# A nanobody against the strand surface of a DUF4314 protein

This site mixes chemistries that make competing demands. On a surface built mostly from beta strands, lysines and a glutamate lie alongside methionine, phenylalanine and glycines that offer only backbone. A binder has to cover that surface while compensating for the water it strips from polar groups.

The target is a DUF4314 domain-containing protein from Lysinibacillus, possibly a single domain of it, and the binder is a nanobody (VHH). Nothing here is measured: all structures and outcomes are computed.

Target sequence: MSAFIQELVEGRKAIFVGGATVITRRGIDDPYSPIKEGTKGKVMHVDDIGTVHIFWENGLCLGAALEDNVEIYV

Starting nanobody: EVQLQASGGGLVQAGGSLRLSCAASRSDSRILYMGWYRQAPGKQRELVASIYSNGTTNYPDSVKGRFAISRDNAENTVYLQMNSLKPEDTAVYYCNTWVDSGEDFWGQGTQVTVSS

This is the structural model for those sequences.
């Protein structure tokens, strides 16, 4: 894993703390269970490859990878 | 719309136990998440236990193995069993719920003080 990617993963771990509320402004594509834009979720944890594991308000657990759109919702 | 009543805090010696309760008022909203958070003076609020509508629980490493969250059969009251308490656990403990409208609701907090 490149040093650049490691810095991104460390940054996501610092931002997406457990219990934080998040939103996807653009949605997250998934073949079976896409997350529509504007959906909110709760952060469970961030893994070592930078995926944010989220419990979404539609009841699904779907991770947001580094390339997926997710941000903290105040 | 959801009101939360937290109780069970107090003073306890290190190594002791406390059980916190948080009751949610009846509501048309579906509860998706209930959590316990704590905030010590000069520190940011942090999650210590959560339970999701699918029954999954989550804990940070600082309390894992010592704290346990559970829910009553009606799913409107959650409990936090806190064992092997340390002075570092001293904080105001808040319960929170997140509902299907996307809203969070917070309780007033209950003080937990662990003396050495």
């Amino acid at each position: 894993m490149s040093a650049f990617i490691q810095e991104l993963v460390e940054g996501r771990k610092a931002i997406f703390v457990g219990g934080a509320t998040v939103i996807t402004r653009r949605g997250i594509d998934d073949p079976y269970s896409p997350i529509k834009e504007g959906t909110k979720g709760k952060v469970m944890h961030v893994d070592d490859i930078g995926t944010v594991h989220i419990f979404w308000e539609n009841g699904l657990c779907l991770g947001a990878a580094l390339e997926d759109n997710v941000e903290i919702y105040v | 719309e959801v009101q939360l009543q937290a109780s069970g805090g107090g003073l306890v010696q290190a190594g002791g136990s406390l059980r916190l309760s948080c009751a949610a008022s009846r509501s048309d909203s579906r509860i998706l998440y209930m959590g316990w958070y704590r905030q010590a003076p000069g520190k940011q609020r942090e999650l210590v236990a959560s339970i999701y509508s699918n029954g999954t629980t989550n804990y940070p490493d600082s309390v894992k193995g010592r704290f346990a969250i559970s829910r009553d059969n009606a799913e409107n009251t959650v409990y936090l069993q806190m064992n092997s308490l340390k002075p570092e656990d001293t904080a105001v403990y808040y319960c929170n719920t997140w509902v299907d409208s996307g809203e969070d609701f917070w309780g007033q907090g209950t003080q937990v003080t662990v003396s050495s």

Numbering runs sequentially along each chain, with no antibody scheme. Each round starts from the best design so far, called the parent sequence, and is compared with it.

## 1. N58S

The N58S swap leaves predicted binding about where it was. Asn58 in CDR2 hydrogen-bonds to the backbone of target Met44, whereas the shorter serine only grazes that residue. The bond appears to be worth little, perhaps because water can replace it. Asn58 stays.

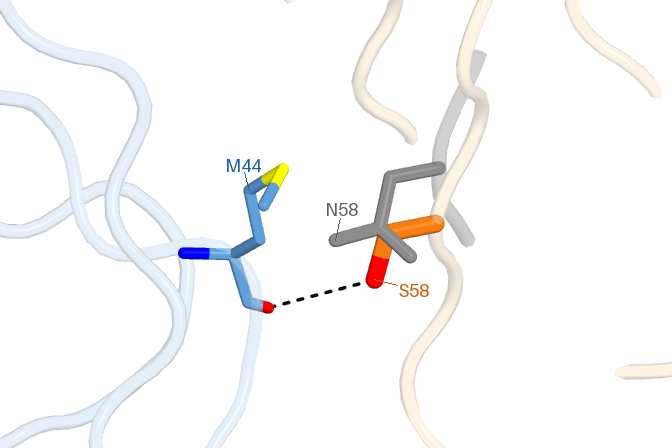
N58S beside target Met44, with the old side chain in gray, the new one in orange and the target in blue. Each close-up shows one of several predicted models, with close polar atoms joined by dashes; the text counts only contacts that most of the models share.

## 2. N54S

Against the parent sequence, N54S ties on predicted affinity. Asn54 in CDR2 rests against target Phe55, and serine keeps only a trace of that contact, suggesting that this packing contributes little. The swap is not kept.

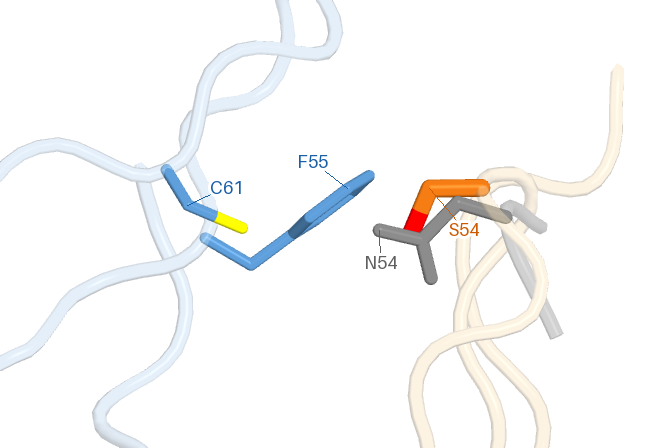
N54S with target Phe55 and Cys61.

## 3. S29F

The prediction for S29F is that binding is flat. Neither side chain at this CDR1 position makes lasting contact with the target. Elsewhere, binder Tyr52 gains a hydrogen bond to the backbone of target Val43, with no evident benefit. Ser29 remains.

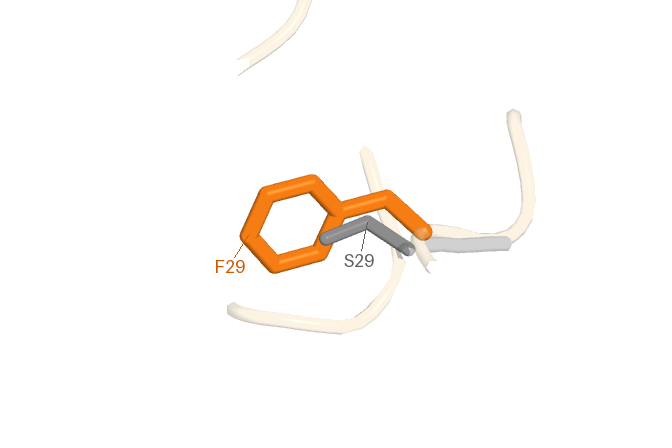
S29F, with no target residue near enough to draw.

## 4. D104Q

With D104Q, predicted binding worsens. Asp104 in CDR3 hydrogen-bonds to target Thr21 and forms a salt bridge with target Lys42. Glutamine is longer and neutral, so losing that close charge pairing is a plausible cause, although the variant cannot be placed reliably on the target. Asp104 is retained.

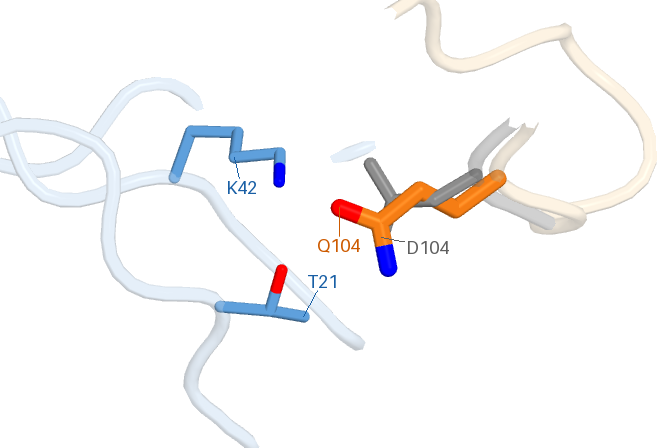
D104Q laid onto the parent's pose, with target Thr21 and Lys42.

## 5. Y52F

Y52F beats the parent sequence on predicted affinity. Tyr52 in CDR2 lies against target Met44 and Phe55, and phenylalanine keeps both contacts while adding target Lys42. Binder Thr56 also settles against Met44, while binder Asn58 loses its hydrogen bond to that residue's backbone. Removing the hydroxyl may let the ring fit more comfortably among nonpolar groups, including the lysine's hydrocarbon stem. Y52F is carried forward.

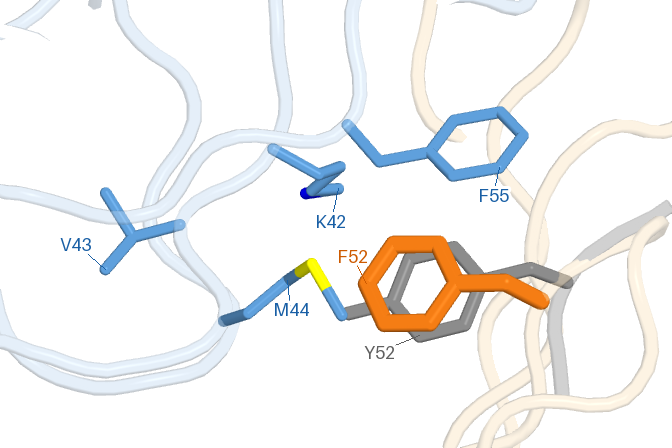
Y52F with target Lys42, Val43, Met44 and Phe55.

## 6. W98F

The call for W98F is that predicted binding is sharply up. In the parent, Trp98 of CDR3 covers target Lys40, Gly41, Lys42, Trp56 and Glu57. Phenylalanine gives up Trp56, keeps the rest and picks up target Thr21, while binder Leu32 gains contact with target Phe55. The smaller ring may seat better against the strands and let CDR1 approach. W98F joins Y52F in the parent sequence.

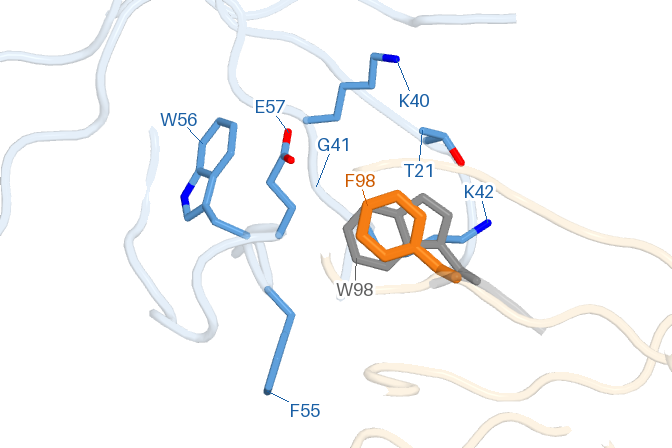
W98F with target Thr21, Lys40, Gly41, Lys42, Phe55, Trp56 and Glu57.

## 7. Y33F

With Y33F, modelled binding holds. Either ring at this CDR1 position sits against target Gly19 and Lys42, so the hydroxyl seems dispensable, though removing it brings no advantage. Tyr33 stays.

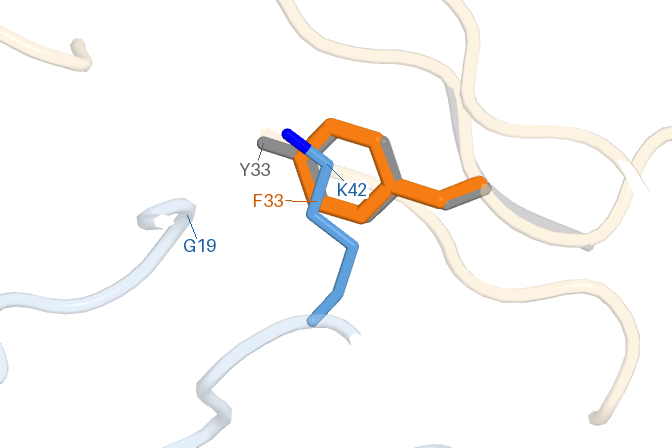
Y33F beside target Gly19 and Lys42.

## 8. Y33E

Against the parent sequence, Y33E loses on predicted affinity. Glutamate gives up the ring's contact with target Gly19 and only brushes target Lys42, which also loses contact with binder Phe52. New contacts fail to compensate: binder Tyr37 packs against Gly19 and hydrogen-bonds to Lys42, and binder Asn58 regains its bond to the target's Met44 backbone. The acid forms no salt bridge here, and ring packing is probably what this position supplies. The swap is dropped.

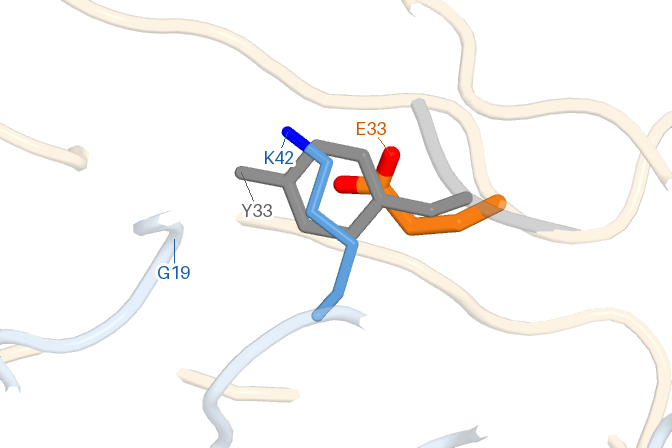
Y33E beside target Gly19 and Lys42.

## 9. F98Y and D104S

For F98Y with D104S, predicted binding is far down. These CDR3 swaps add a hydroxyl to the ring that lies across target Gly41 and its neighbours, and remove the carboxylate that engages target Thr21 and Lys42. Either could be costly, but the pair yields no dependable structure and their effects cannot be separated. Neither is kept.

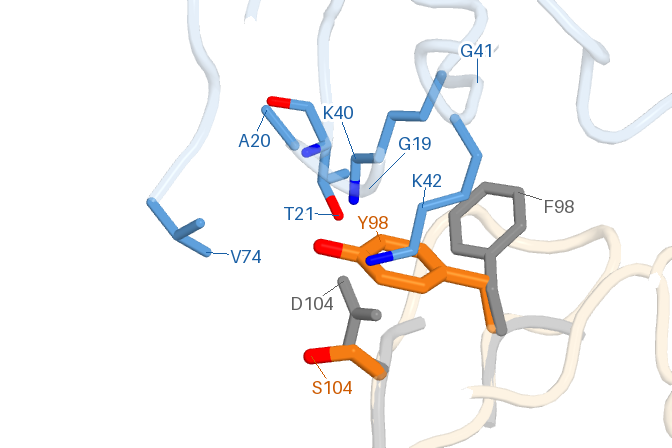
F98Y and D104S laid onto the parent's pose, with target residues including Thr21, Lys40, Gly41 and Lys42.

## 10. F52K

F52K makes predicted binding much worse. Binder Phe52 packs against target Lys42, Met44 and Phe55, and lysine would replace that flat, nonpolar face with a flexible chain carrying a positive charge near another. This explanation is an inference, since the variant's placement is uncertain. Phe52 remains.

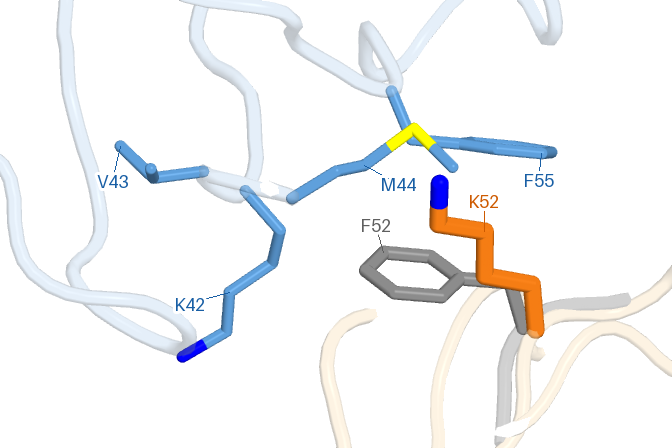
F52K laid onto the parent's pose, with target Lys42, Val43, Met44 and Phe55.

## 11. T57I and N96D

Together, T57I and N96D win over the parent sequence on predicted affinity. Position 57 in CDR2 has no persistent target contact before or after. In CDR3, Asn96 scarcely meets target Lys42, whereas the similarly sized aspartate forms a salt bridge, giving that lysine an acidic partner alongside binder Asp104. The bridge is a plausible contributor, but neither swap is tested alone. Both are carried forward.

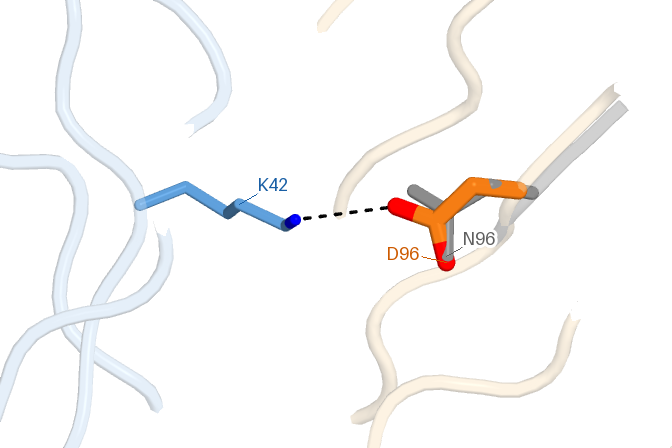
N96D beside target Lys42.

## 12. L32M

For L32M, computed binding is flat. Leu32 in CDR1 contacts target Phe55 and Glu57, while methionine keeps only Phe55, and binder Phe52 loses its packing against target Lys42. The contacts do not explain why these losses are tolerated. Leu32 stays.

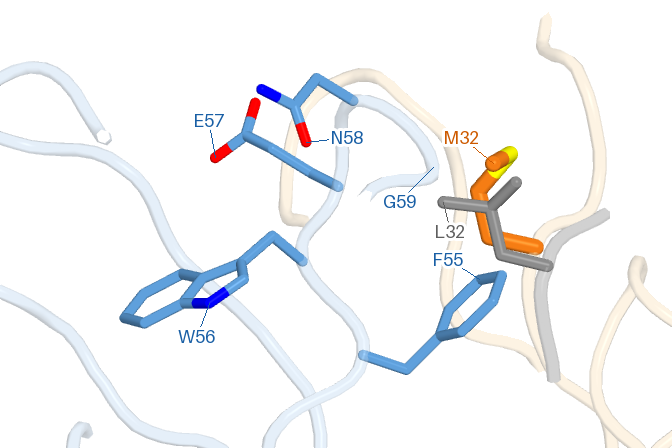
L32M with the target stretch from Phe55 to Gly59.

## 13. D96M

With D96M, predicted binding worsens greatly. Methionine cannot reproduce the salt bridge from binder Asp96 to target Lys42, and no trustworthy pose emerges. Position 96 evidently matters, although this swap adds bulk as well as removing charge, and either may contribute. Asp96 is retained.

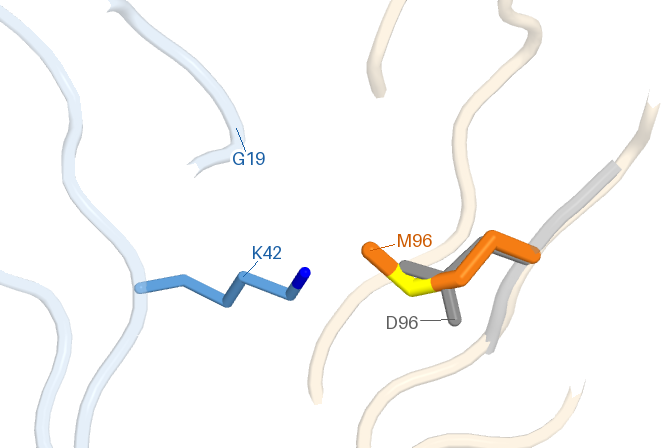
D96M laid onto the parent's pose, with target Gly19 and Lys42.

## 14. D100Y

D100Y loses heavily to the parent sequence on predicted affinity. Asp100 in CDR3 only skims target Glu57, and tyrosine makes similarly faint contact with the target's Glu57 and Asn58. These contacts do not account for the loss, though a change in loop shape or overall charge might. The swap is discarded.

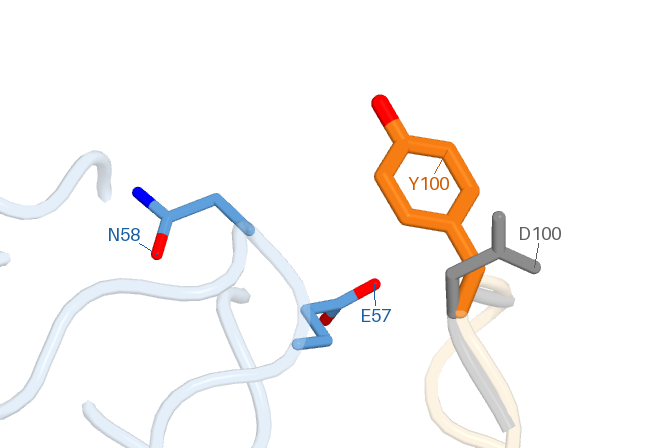
D100Y with target Glu57 and Asn58.

## 15. G102Y

The prediction for G102Y is that binding is steeply down. Gly102 in CDR3 lies just within reach of target Lys40 and Glu57, and the tyrosine variant has no well-defined placement. A large ring may crowd this spot, or the loop may need glycine's backbone freedom. Gly102 remains.

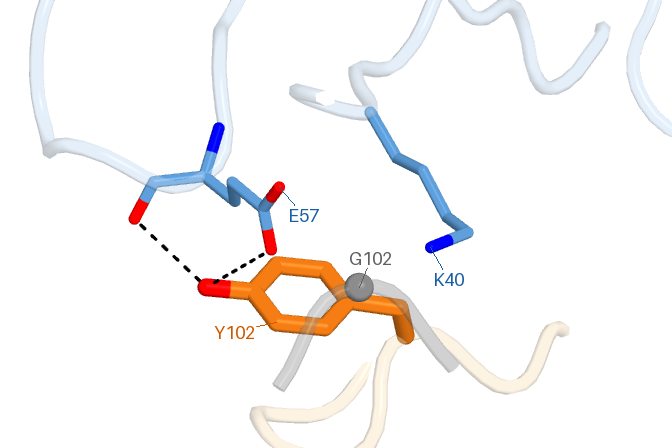
G102Y with target Lys40 and Glu57.

## 16. G102A and D104E

Combining G102A with D104E makes predicted binding far worse. Binder Ala102 presses against target Lys40 and Glu57, which glycine hardly reached, and binder Glu104 keeps the hydrogen bond to target Thr21 and the salt bridge to target Lys42. Binder Phe98, however, loses contact with Thr21. The added bulk of either swap may shift CDR3, so preserving polar contacts does not guarantee an equally good fit. Neither is kept.

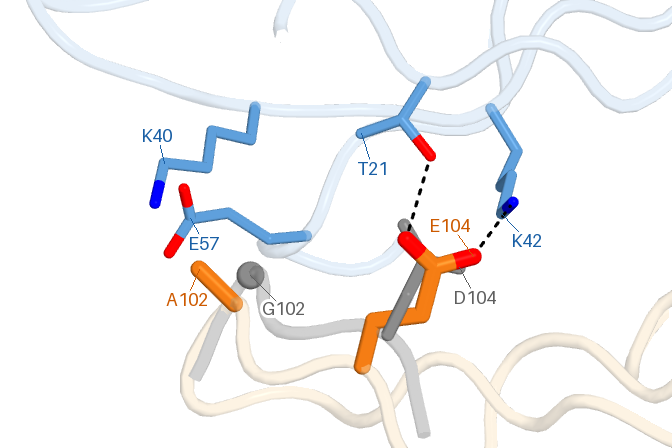
G102A and D104E with target Thr21, Lys40, Lys42 and Glu57.

## 17. F52L and G102D

F52L with G102D falls far behind the parent sequence on predicted affinity. Leucine replaces the CDR2 ring that meets target Lys42, Met44 and Phe55, while aspartate adds size and charge at the CDR3 glycine near target Lys40 and Glu57. The variant cannot be positioned with confidence, and the loss cannot be assigned to either swap. Both are dropped.

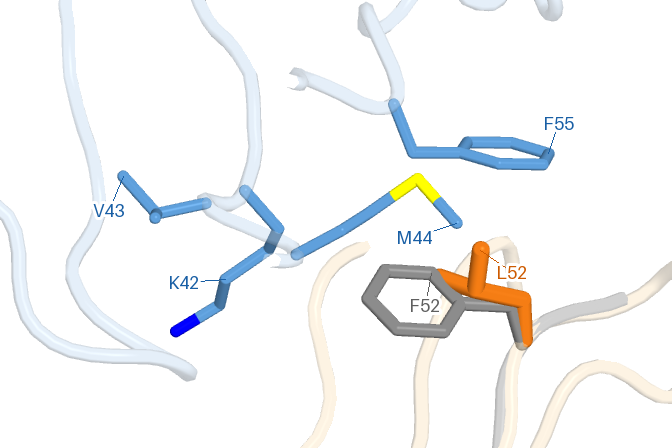
F52L laid onto the parent's pose, with target Lys42, Val43, Met44 and Phe55.

## 18. F98W and S101G

The call for F98W with S101G is that predicted binding is sharply down. Binder Trp98 covers target Lys40, Gly41, Lys42 and Glu57 but misses Thr21, and binder Leu32 parts from target Phe55. Position 101 in CDR3 grazes Lys40 and Glu57 as either serine or glycine. The lost contacts are those gained in round 6, which points toward tryptophan, though added loop flexibility may also contribute. The parent sequence stands.

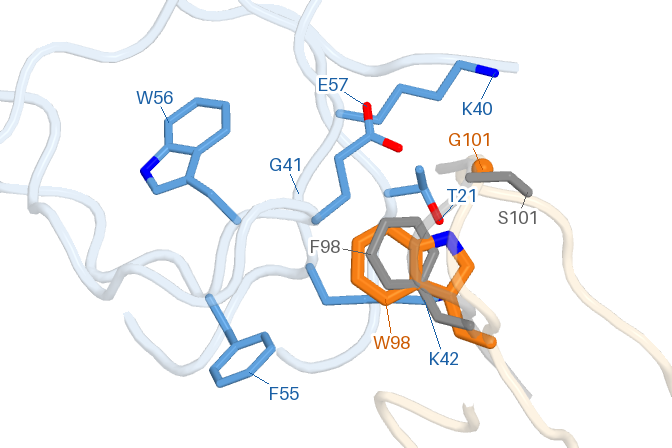
F98W and S101G with target Thr21, Lys40, Gly41, Lys42, Phe55, Trp56 and Glu57.

## The resulting design

The best design is the one from round 11, carrying Y52F, T57I, N96D and W98F. It is predicted to bind far better than the starting nanobody, and its interface is modelled with confidence.

Final sequence: EVQLQASGGGLVQAGGSLRLSCAASRSDSRILYMGWYRQAPGKQRELVASIFSNGTINYPDSVKGRFAISRDNAENTVYLQMNSLKPEDTAVYYCDTFVDSGEDFWGQGTQVTVSS

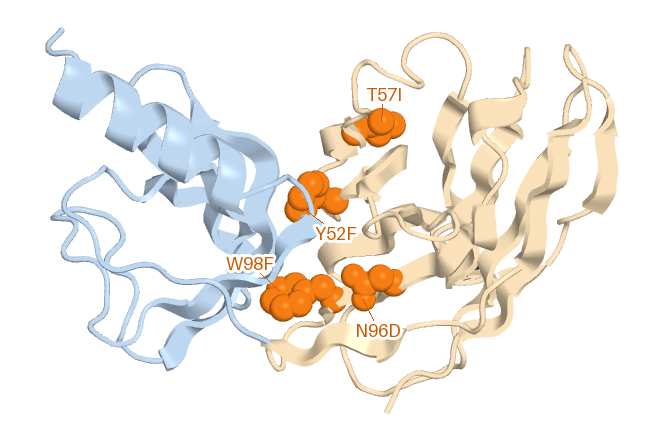
The whole final complex, with the target in pale blue, the binder in pale orange and side chains that differ from the start as orange spheres.

## What this target wants from a binder

The predictions favor surrounding target Lys42 with both aromatic packing and negative charge. Binder Phe52 links that lysine to the target's Met44 and Phe55, while binder Phe98 spans target Thr21, Lys40 to Lys42, and Glu57. Phenylalanine is the best residue tried at both positions. Short acids at binder positions 96 and 104 supply the salt bridges, with Asp104 also bonding to Thr21.

Around this core, binder position 33 favors a ring, either tyrosine or phenylalanine, and position 32 accepts leucine or methionine. The swaps tried at binder positions 29, 54 and 58 make little predicted difference. Binder Tyr37, Leu47 and Thr56 contact target Gly19, Gly18 and Met44 respectively, but their importance is untested, as is the separate effect of binder Ile57.

The predictions argue against glutamate at binder position 33, lysine at 52, tryptophan at 98 and removal of either bridging aspartate. They also favor keeping Asp100 and Gly102 in CDR3, where tyrosine is very costly even though the original residues hardly contact the target.